Interviewer: The target is a putative toxin-antitoxin system toxin component of the PIN family, from Candidatus Altarchaeota, possibly a single domain of it.

Target sequence: MVTVVVDTNLFIAGRFNTQSSSNKILDWVVEGTVSAVYSPQIKDENLFILQKVNPPRDFVDKIFKYYNCPHNTLVRPKKRTSACQDKSDNRYLEAAVEGGADYVISNDHHLLDIGEYCGVKILRPGEFTRKIQRKVVVE

Starting minibinder: QKTEEELIQEFIEWAEEVEKEYPESEGESPEEIRKAIKEIRKRKKEFAKMIKNMELSDELKYLASSLEDAIDELLAQFEELLQ

Here is the predicted structure of the unmutated complex.
């Protein structure tokens, strides 16, 4: 099963556009098509910023399902990295390495410019959805 | 002088207006897609200019950055359709 770390900006994109690749990825995680890895810091920051944008009830329900999926993994990274120029983004890389994720999915250029870190590839939401759809067809 | 809550509401309304105006990219001509890309980029630059002149808390800076990143996804979606 493909395992990802999801940047907060995907939740923001999904909150405002239900047709986005970000929202599709969130649905895939909730449905069990994809597994997610996150840390307590990632979760707390995500929930904090999402409440600021007054998400509709059905999106709130999706977020709670996301953080209660048994196929997702909470990790507490012990190794730190400074690979990203924006230090707040390093927590996504740290969680991805600790949890053995295949991808970090983000719209953030600071992360995307890294391209790959310790075997973890960094993709935009649209790039990821196309890759997964092709993999499902081939397999 | 606007409160932090009023500024957050303005950011929400801005994001909702942009996404409502450009919710779908499928079925449009390449020229319509190029026009949409140009307009979304213009709106993003206007937003960045607006927030540059504000004294924003770290919380609001993070929200604004997250909204800009979400709009970047919309841009990438449209740019991909031109391939």
């Amino acid at each position: 099963m493909v395992t990802v770390v999801v940047d907060t900006n995907l939740f923001i994109a999904g909150r405002f556009n239900t047709q986005s690749s970000s929202n599709k990825i969130l649905d895939w995680v909730v449905e069990g098509t994809v597994s997610a890895v996150y840390s307590p810091q990632i979760k707390d920051e995500n929930l904090f910023i999402l409440q600021k944008v007054n998400p509709p009830r059905d999106f709130v329900d999706k977020i709670f399902k996301y953080y209660n999926c048994p196929h997702n993994t909470l990790v507490r990274p012990k190794k730190r990295t400074s690979a990203c120029q924006d230090k707040s983004d390093n927590r996504y890389l740290e969680a991805a390495v600790e949890g053995g994720a295949d991808y970090v999915i983000s719209n953030d250029h600071h992360l995307l410019d890294i391209g790959e870190y310790c075997g973890v590839k960094i993709l935009r939401p649209g790039e990821f959805t196309r890759k997964i759809q092709r993999k499902v067809v081939v397999e | 002088q606007k409160t932090e809550e009023e500024l957050i509401q303005e950011f929400i309304e801005w994001a909702e207006e942009v996404e409502k105006e450009y919710p779908e990219s499928e079925g449009e001509s390449p020229e319509e897609i190029r026009k949409a890309i140009k307009e979304i980029r213009k709106r993003k630059k206007e937003f960045a200019k607006m927030i540059k002149n504000m004294e924003l808390s770290d919380e609001l800076k993070y929200l604004a950055s997250s909204l800009e990143d979400a709009i970047d996804e919309l841009l990438a979606q449209f740019e991909e359709l031109l391939q």

Designer: All structures and binding effects discussed here are computed, not measured.

Interviewer: The first mutant changes the binder's E to D at position 73 and E to M at position 80. How does it fare?

Designer: It ranks worse. D73 keeps hydrogen bonds to the target's S22 and N107 but loses those to the backbone of S21 and S22, probably because it is shorter. M80 touches the target's R130 without the old salt bridge. Either loss could matter.

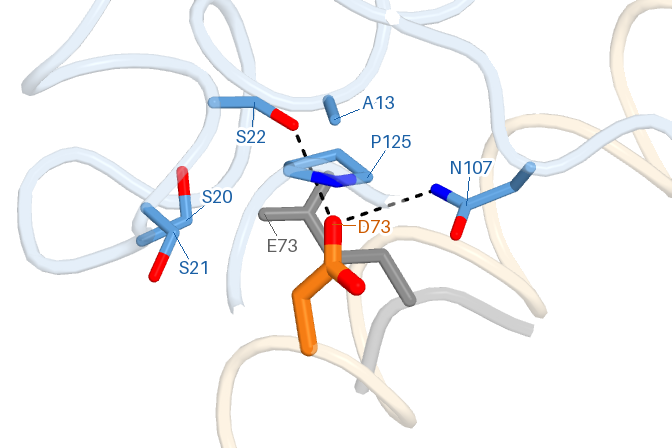
E to D at position 73 near the target's S21, S22 and N107, with the old side chain gray, the new one orange and target residues blue. Dashes in these pictures mark polar contacts in a single prediction; some don't hold up in repeat predictions, and the text doesn't count them.

Interviewer: What about I to A at position 12?

Designer: Predicted binding is weaker. In the binder's first helix, I12 rests against the target's F16 and V53, while alanine reaches only F16. The binder's I8 also leaves the target's K52. New hydrogen bonds elsewhere apparently don't compensate.

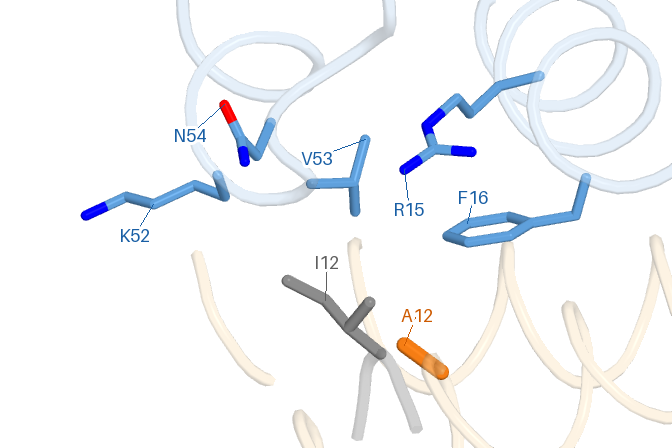
I to A at position 12, with the target's F16, K52 and V53.

Interviewer: And A to L at position 70?

Designer: That underperforms in silico. A70, in the third helix, sits against the target's I12 and A13. Leucine trades I12 for F16, which suggests that the larger side chain fits this spot less well.

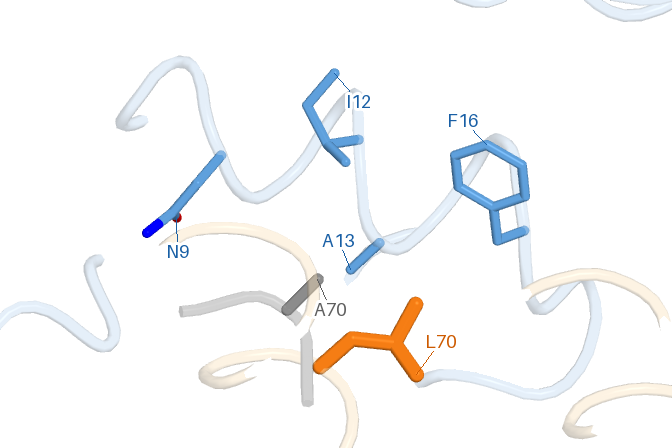
A to L at position 70, with the target's I12, A13 and F16.

Interviewer: Next is A to K at position 15.

Designer: It ranks far worse. A15 lies against the target's F16, and with lysine no reliable binding arrangement emerges. A long, charged side chain may be hard to accommodate beside that ring.

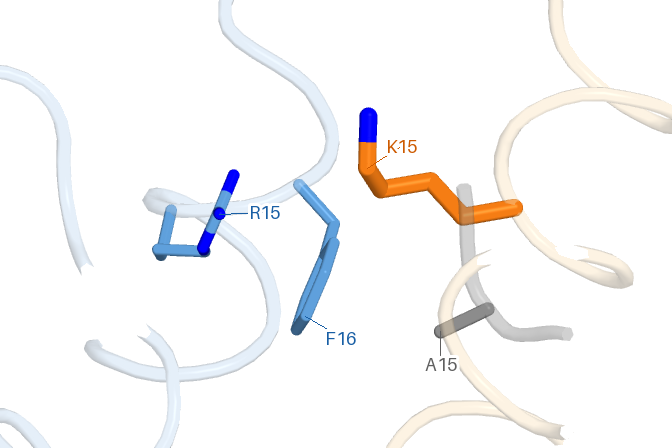
A to K at position 15, laid onto the earlier design's pose beside the target's R15 and F16.

Interviewer: How about E to Q at position 59 with S to M at position 66?

Designer: The pair ranks better and becomes the incumbent. Position 59 touches the target's F48 either way. S66 only grazes the target's N9 and I12, whereas methionine nestles against T8, N9, I12 and I49. Filling that partly hydrophobic space is the likelier cause, though neither substitution is tested alone.

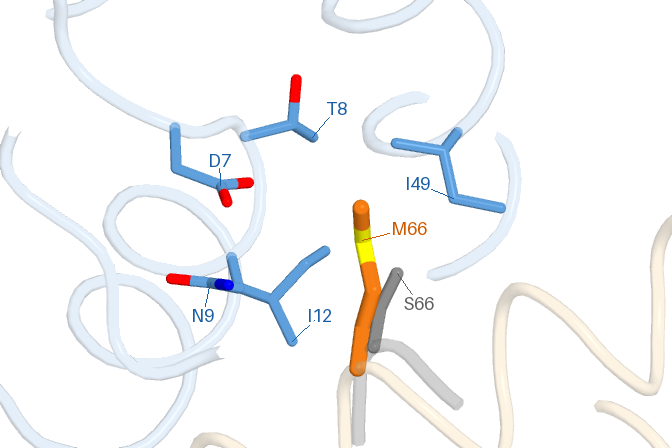
S to M at position 66, with the target's T8, N9, I12 and I49.

Interviewer: Then E to D at position 19, M to K at position 66 and E to K at position 80?

Designer: This mutant underperforms the incumbent in silico. K66 forms salt bridges with the target's D7 and D89 but gives up the hydrophobic I12 and I49. D19 largely withdraws from the target's F16 and N17, and K80 puts a positive charge beside its R130. Any of these could contribute.

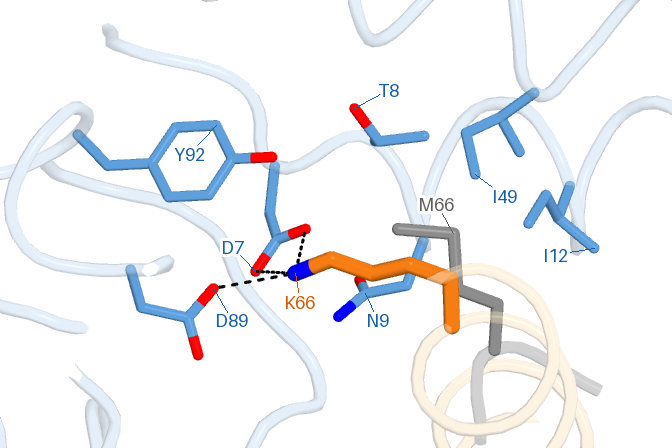
M to K at position 66, with the target's D7, I12, I49 and D89.

Interviewer: Take A to G at position 15, L to Y at position 74 and E to Q at position 80.

Designer: Together they give weaker predicted binding. Y74 makes fuller contact with the target's N17 than leucine does, but G15 hardly reaches its F16 and Q80 loses the salt bridge to R130. Glycine may also loosen the helix.

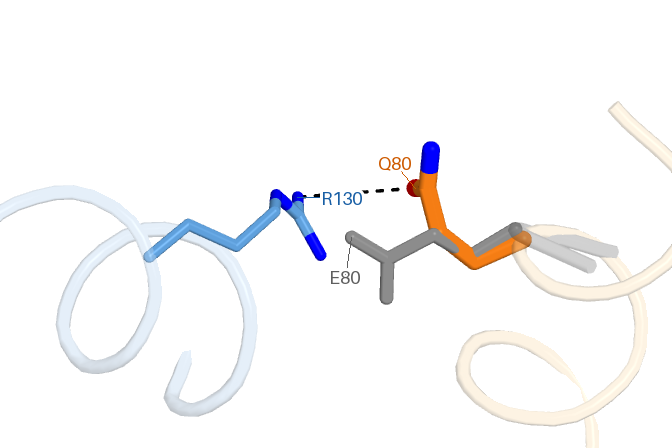
E to Q at position 80, beside the target's R130.

Interviewer: What happens with Q to R at position 59, Y to K at position 62 and E to A at position 80?

Designer: The ranking is about level, so the incumbent stays. R59 keeps the target's F48 and adds a salt bridge to E45. Position 62 leaves the target's E45 and I49 for salt bridges with D86, D89 and D108, while A80 loses R130. Gains may offset losses, or the R130 bridge may matter little.

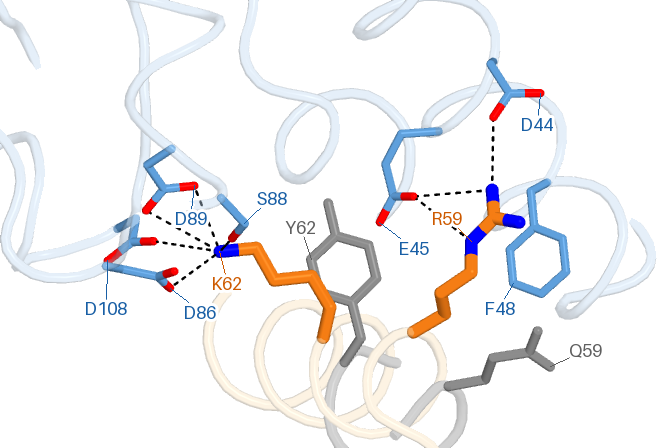
Y to K at position 62 and Q to R at position 59, with the target's E45, F48, D86, D89 and D108.

Interviewer: Now I to A at position 12, paired with R to E at position 43.

Designer: Predicted binding is essentially unchanged, and neither is kept. A12 loses the target's V53 and most contact with F16, while position 43, in the second helix, has no lasting target contact either way. The binder's I8 and F11 pick up V53 and F16 respectively, which might explain why alanine is tolerated this time.

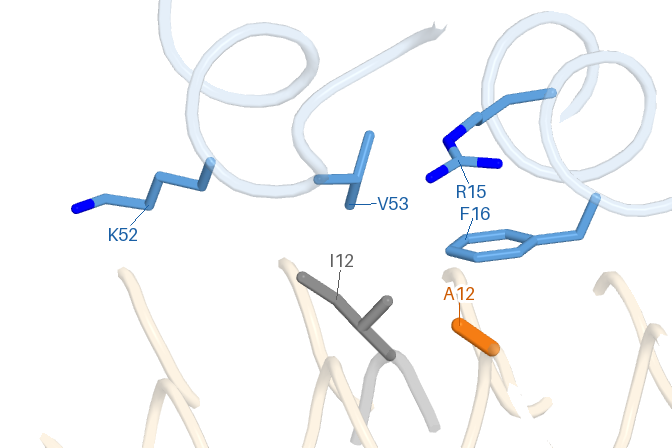
I to A at position 12, with the target's F16 and V53.

Interviewer: And L to I at position 67 alone?

Designer: It ranks about the same and isn't adopted. Leucine leans on the target's F16, while isoleucine just brushes the target's I12. That F16 contact seems dispensable.

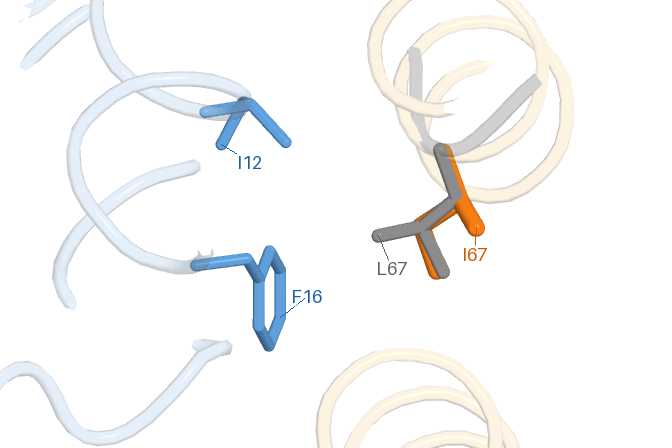
L to I at position 67, with the target's I12 and F16.

Interviewer: What does Y to K at position 62 do by itself?

Designer: It roughly ties with the incumbent, which stays. Lysine replaces tyrosine's hydrogen bond to the target's E45 with a salt bridge and still touches I49. Either appears to suit that acidic neighbour.

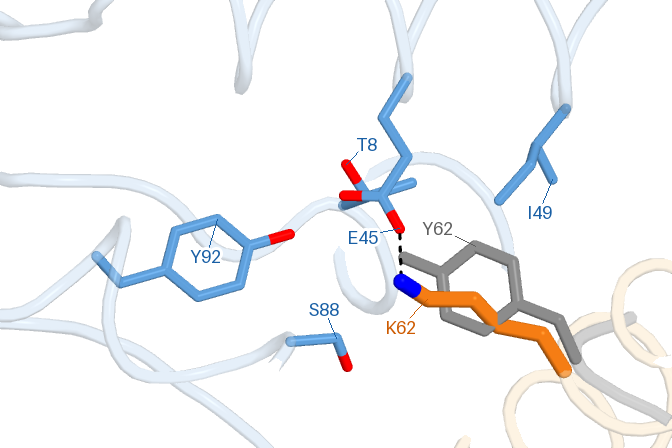
Y to K at position 62, with the target's E45 and I49.

Interviewer: Next, I to V at position 12 and E to Q at position 73.

Designer: Predicted binding is much weaker. V12 retains the target's F16 and V53, although the binder's I8 loses K52. Q73 forfeits the hydrogen bonds to the target's S21, S22 and N107. I suspect that loss most: a carboxylate accepts hydrogen bonds on both oxygens, while glutamine replaces one with a donor.

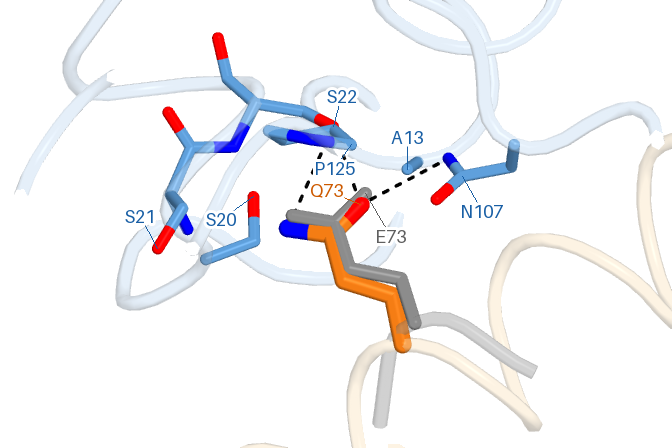
E to Q at position 73, with the target's S21, S22 and N107.

Interviewer: How does E to F at position 19 do?

Designer: It outperforms the incumbent in silico and takes its place. Both residues touch the target's F16 and N17, so the partners alone don't explain it. An aromatic ring plausibly covers F16 better than a charged group does.

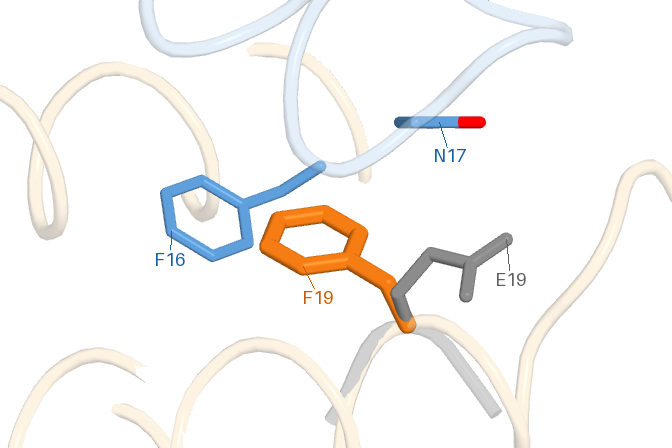
E to F at position 19, with the target's F16 and N17.

Interviewer: Then E to D at position 5, Y to F at position 22 and L to I at position 67?

Designer: This mutant ranks better, and all three carry forward. D5 comes just within reach of the target's K52, and position 22, in a loop, makes no sustained target contact before or after. I67 exchanges firm contact with the target's F16 for glancing ones with I12 and F16. These contacts don't account for the gain.

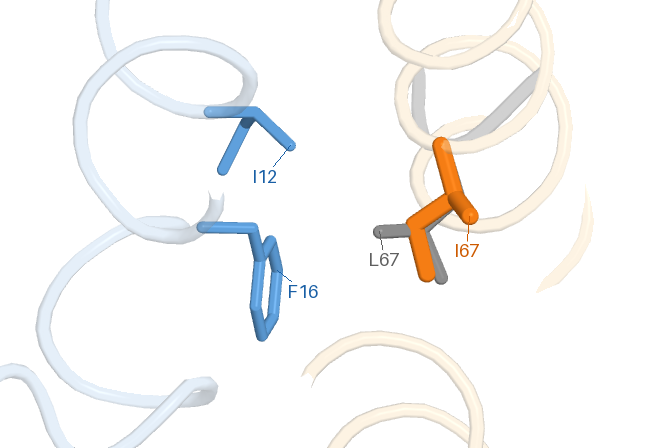
L to I at position 67, beside the target's I12 and F16.

Interviewer: What about I to M at position 12 with A to Y at position 15?

Designer: It underperforms badly in silico. Both still touch the target's F16, and M12 keeps V53. The binder's Q77 loses a hydrogen bond to the target's N17, while its D69 gains one to N9. That hardly explains so large a drop, though extra bulk around F16 is a possible cause.

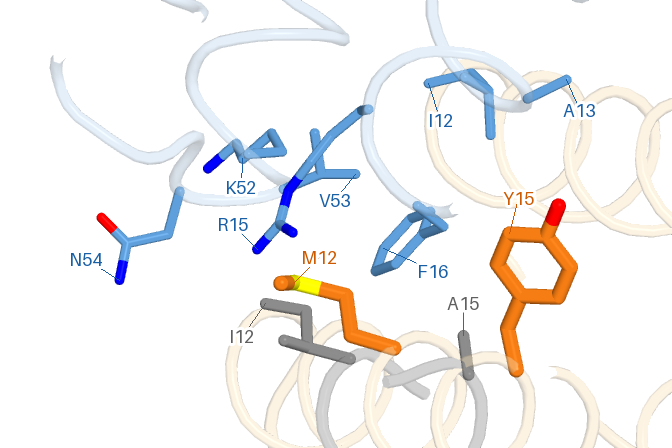
I to M at position 12 and A to Y at position 15, with the target's F16 and V53.

Interviewer: And L to F at position 63?

Designer: It ranks worse. Leucine fits against the target's I49 and V53, but phenylalanine only skims I49. The rigid ring seems the wrong shape here, and new polar contacts elsewhere don't rescue it.

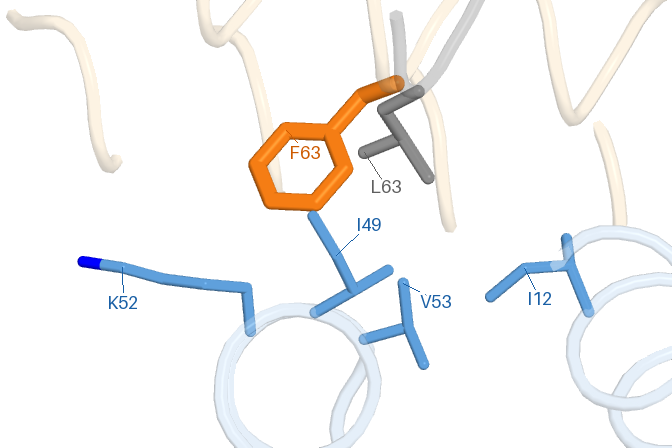
L to F at position 63, with the target's I49 and V53.

Interviewer: Consider E to D at position 16 with Y to K at position 62.

Designer: There is little change in predicted binding, so the incumbent holds. D16 preserves both the salt bridge to the target's R15 and the contact with F16. K62 again swaps a hydrogen bond for a salt bridge with the target's E45.

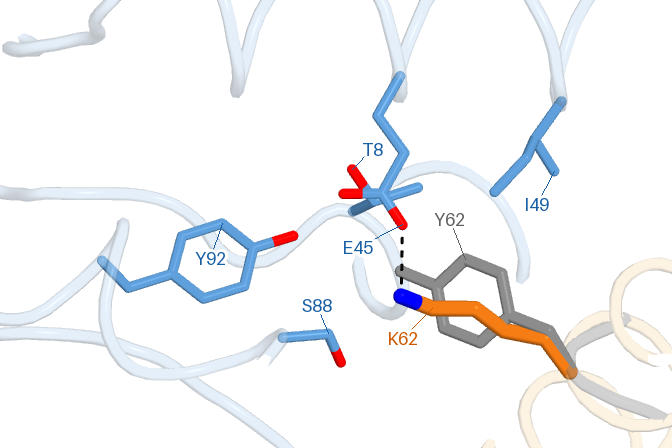
Y to K at position 62, beside the target's E45.

Interviewer: What of F to Y at position 19, A to G at position 70 and E to K at position 73?

Designer: That ranks far worse, with no dependable placement on the target. Before, F19 meets the target's F16 and N17, A70 its A13, and E73 its S21, S22 and N107. Lysine cannot accept hydrogen bonds as glutamate does, making it my main suspect, but the effects aren't separable.

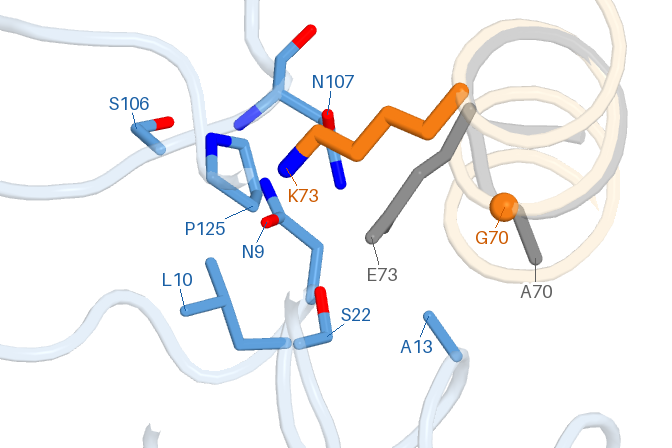
E to K at position 73 and A to G at position 70, laid onto the earlier design's pose near the target's A13, S22 and N107.

Interviewer: Which design is best overall?

Designer: The one that adds D5, F19, F22, Q59, M66 and I67 to the starting binder. It ranks far better than the start, with a confidently predicted interface.

Final sequence: QKTEDELIQEFIEWAEEVFKEFPESEGESPEEIRKAIKEIRKRKKEFAKMIKNMELSDQLKYLASMIEDAIDELLAQFEELLQ

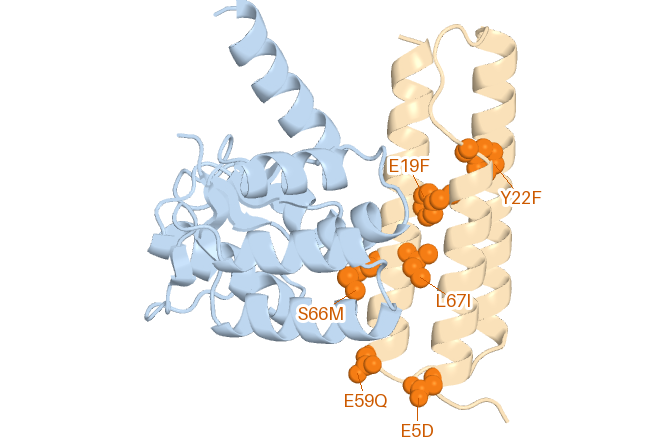
The final complex, with the target pale blue, the binder pale orange and side chains that differ from the start as orange spheres.

Interviewer: So what does this target want from a binder?

Designer: The predictions favor glutamate at binder position 73, hydrogen bonding to the target's S21, S22 and N107. They also favor well-fitted hydrophobic cover: the binder's I12, A15 and F19 around the target's F16, L63 against I49 and V53, and M66 against T8, N9, I12 and I49.

Charge pairing looks more flexible. Binder position 62 takes tyrosine or lysine near the target's E45, and position 16 takes either acid opposite R15. Glutamate at 80 pairs with the target's R130, though it may not be essential.

The predictions argue against enlarging the binder's alanines at 15 and 70, putting phenylalanine at 63, or replacing E73. Every mutant that alters E73 ranks lower, although each carries other substitutions too.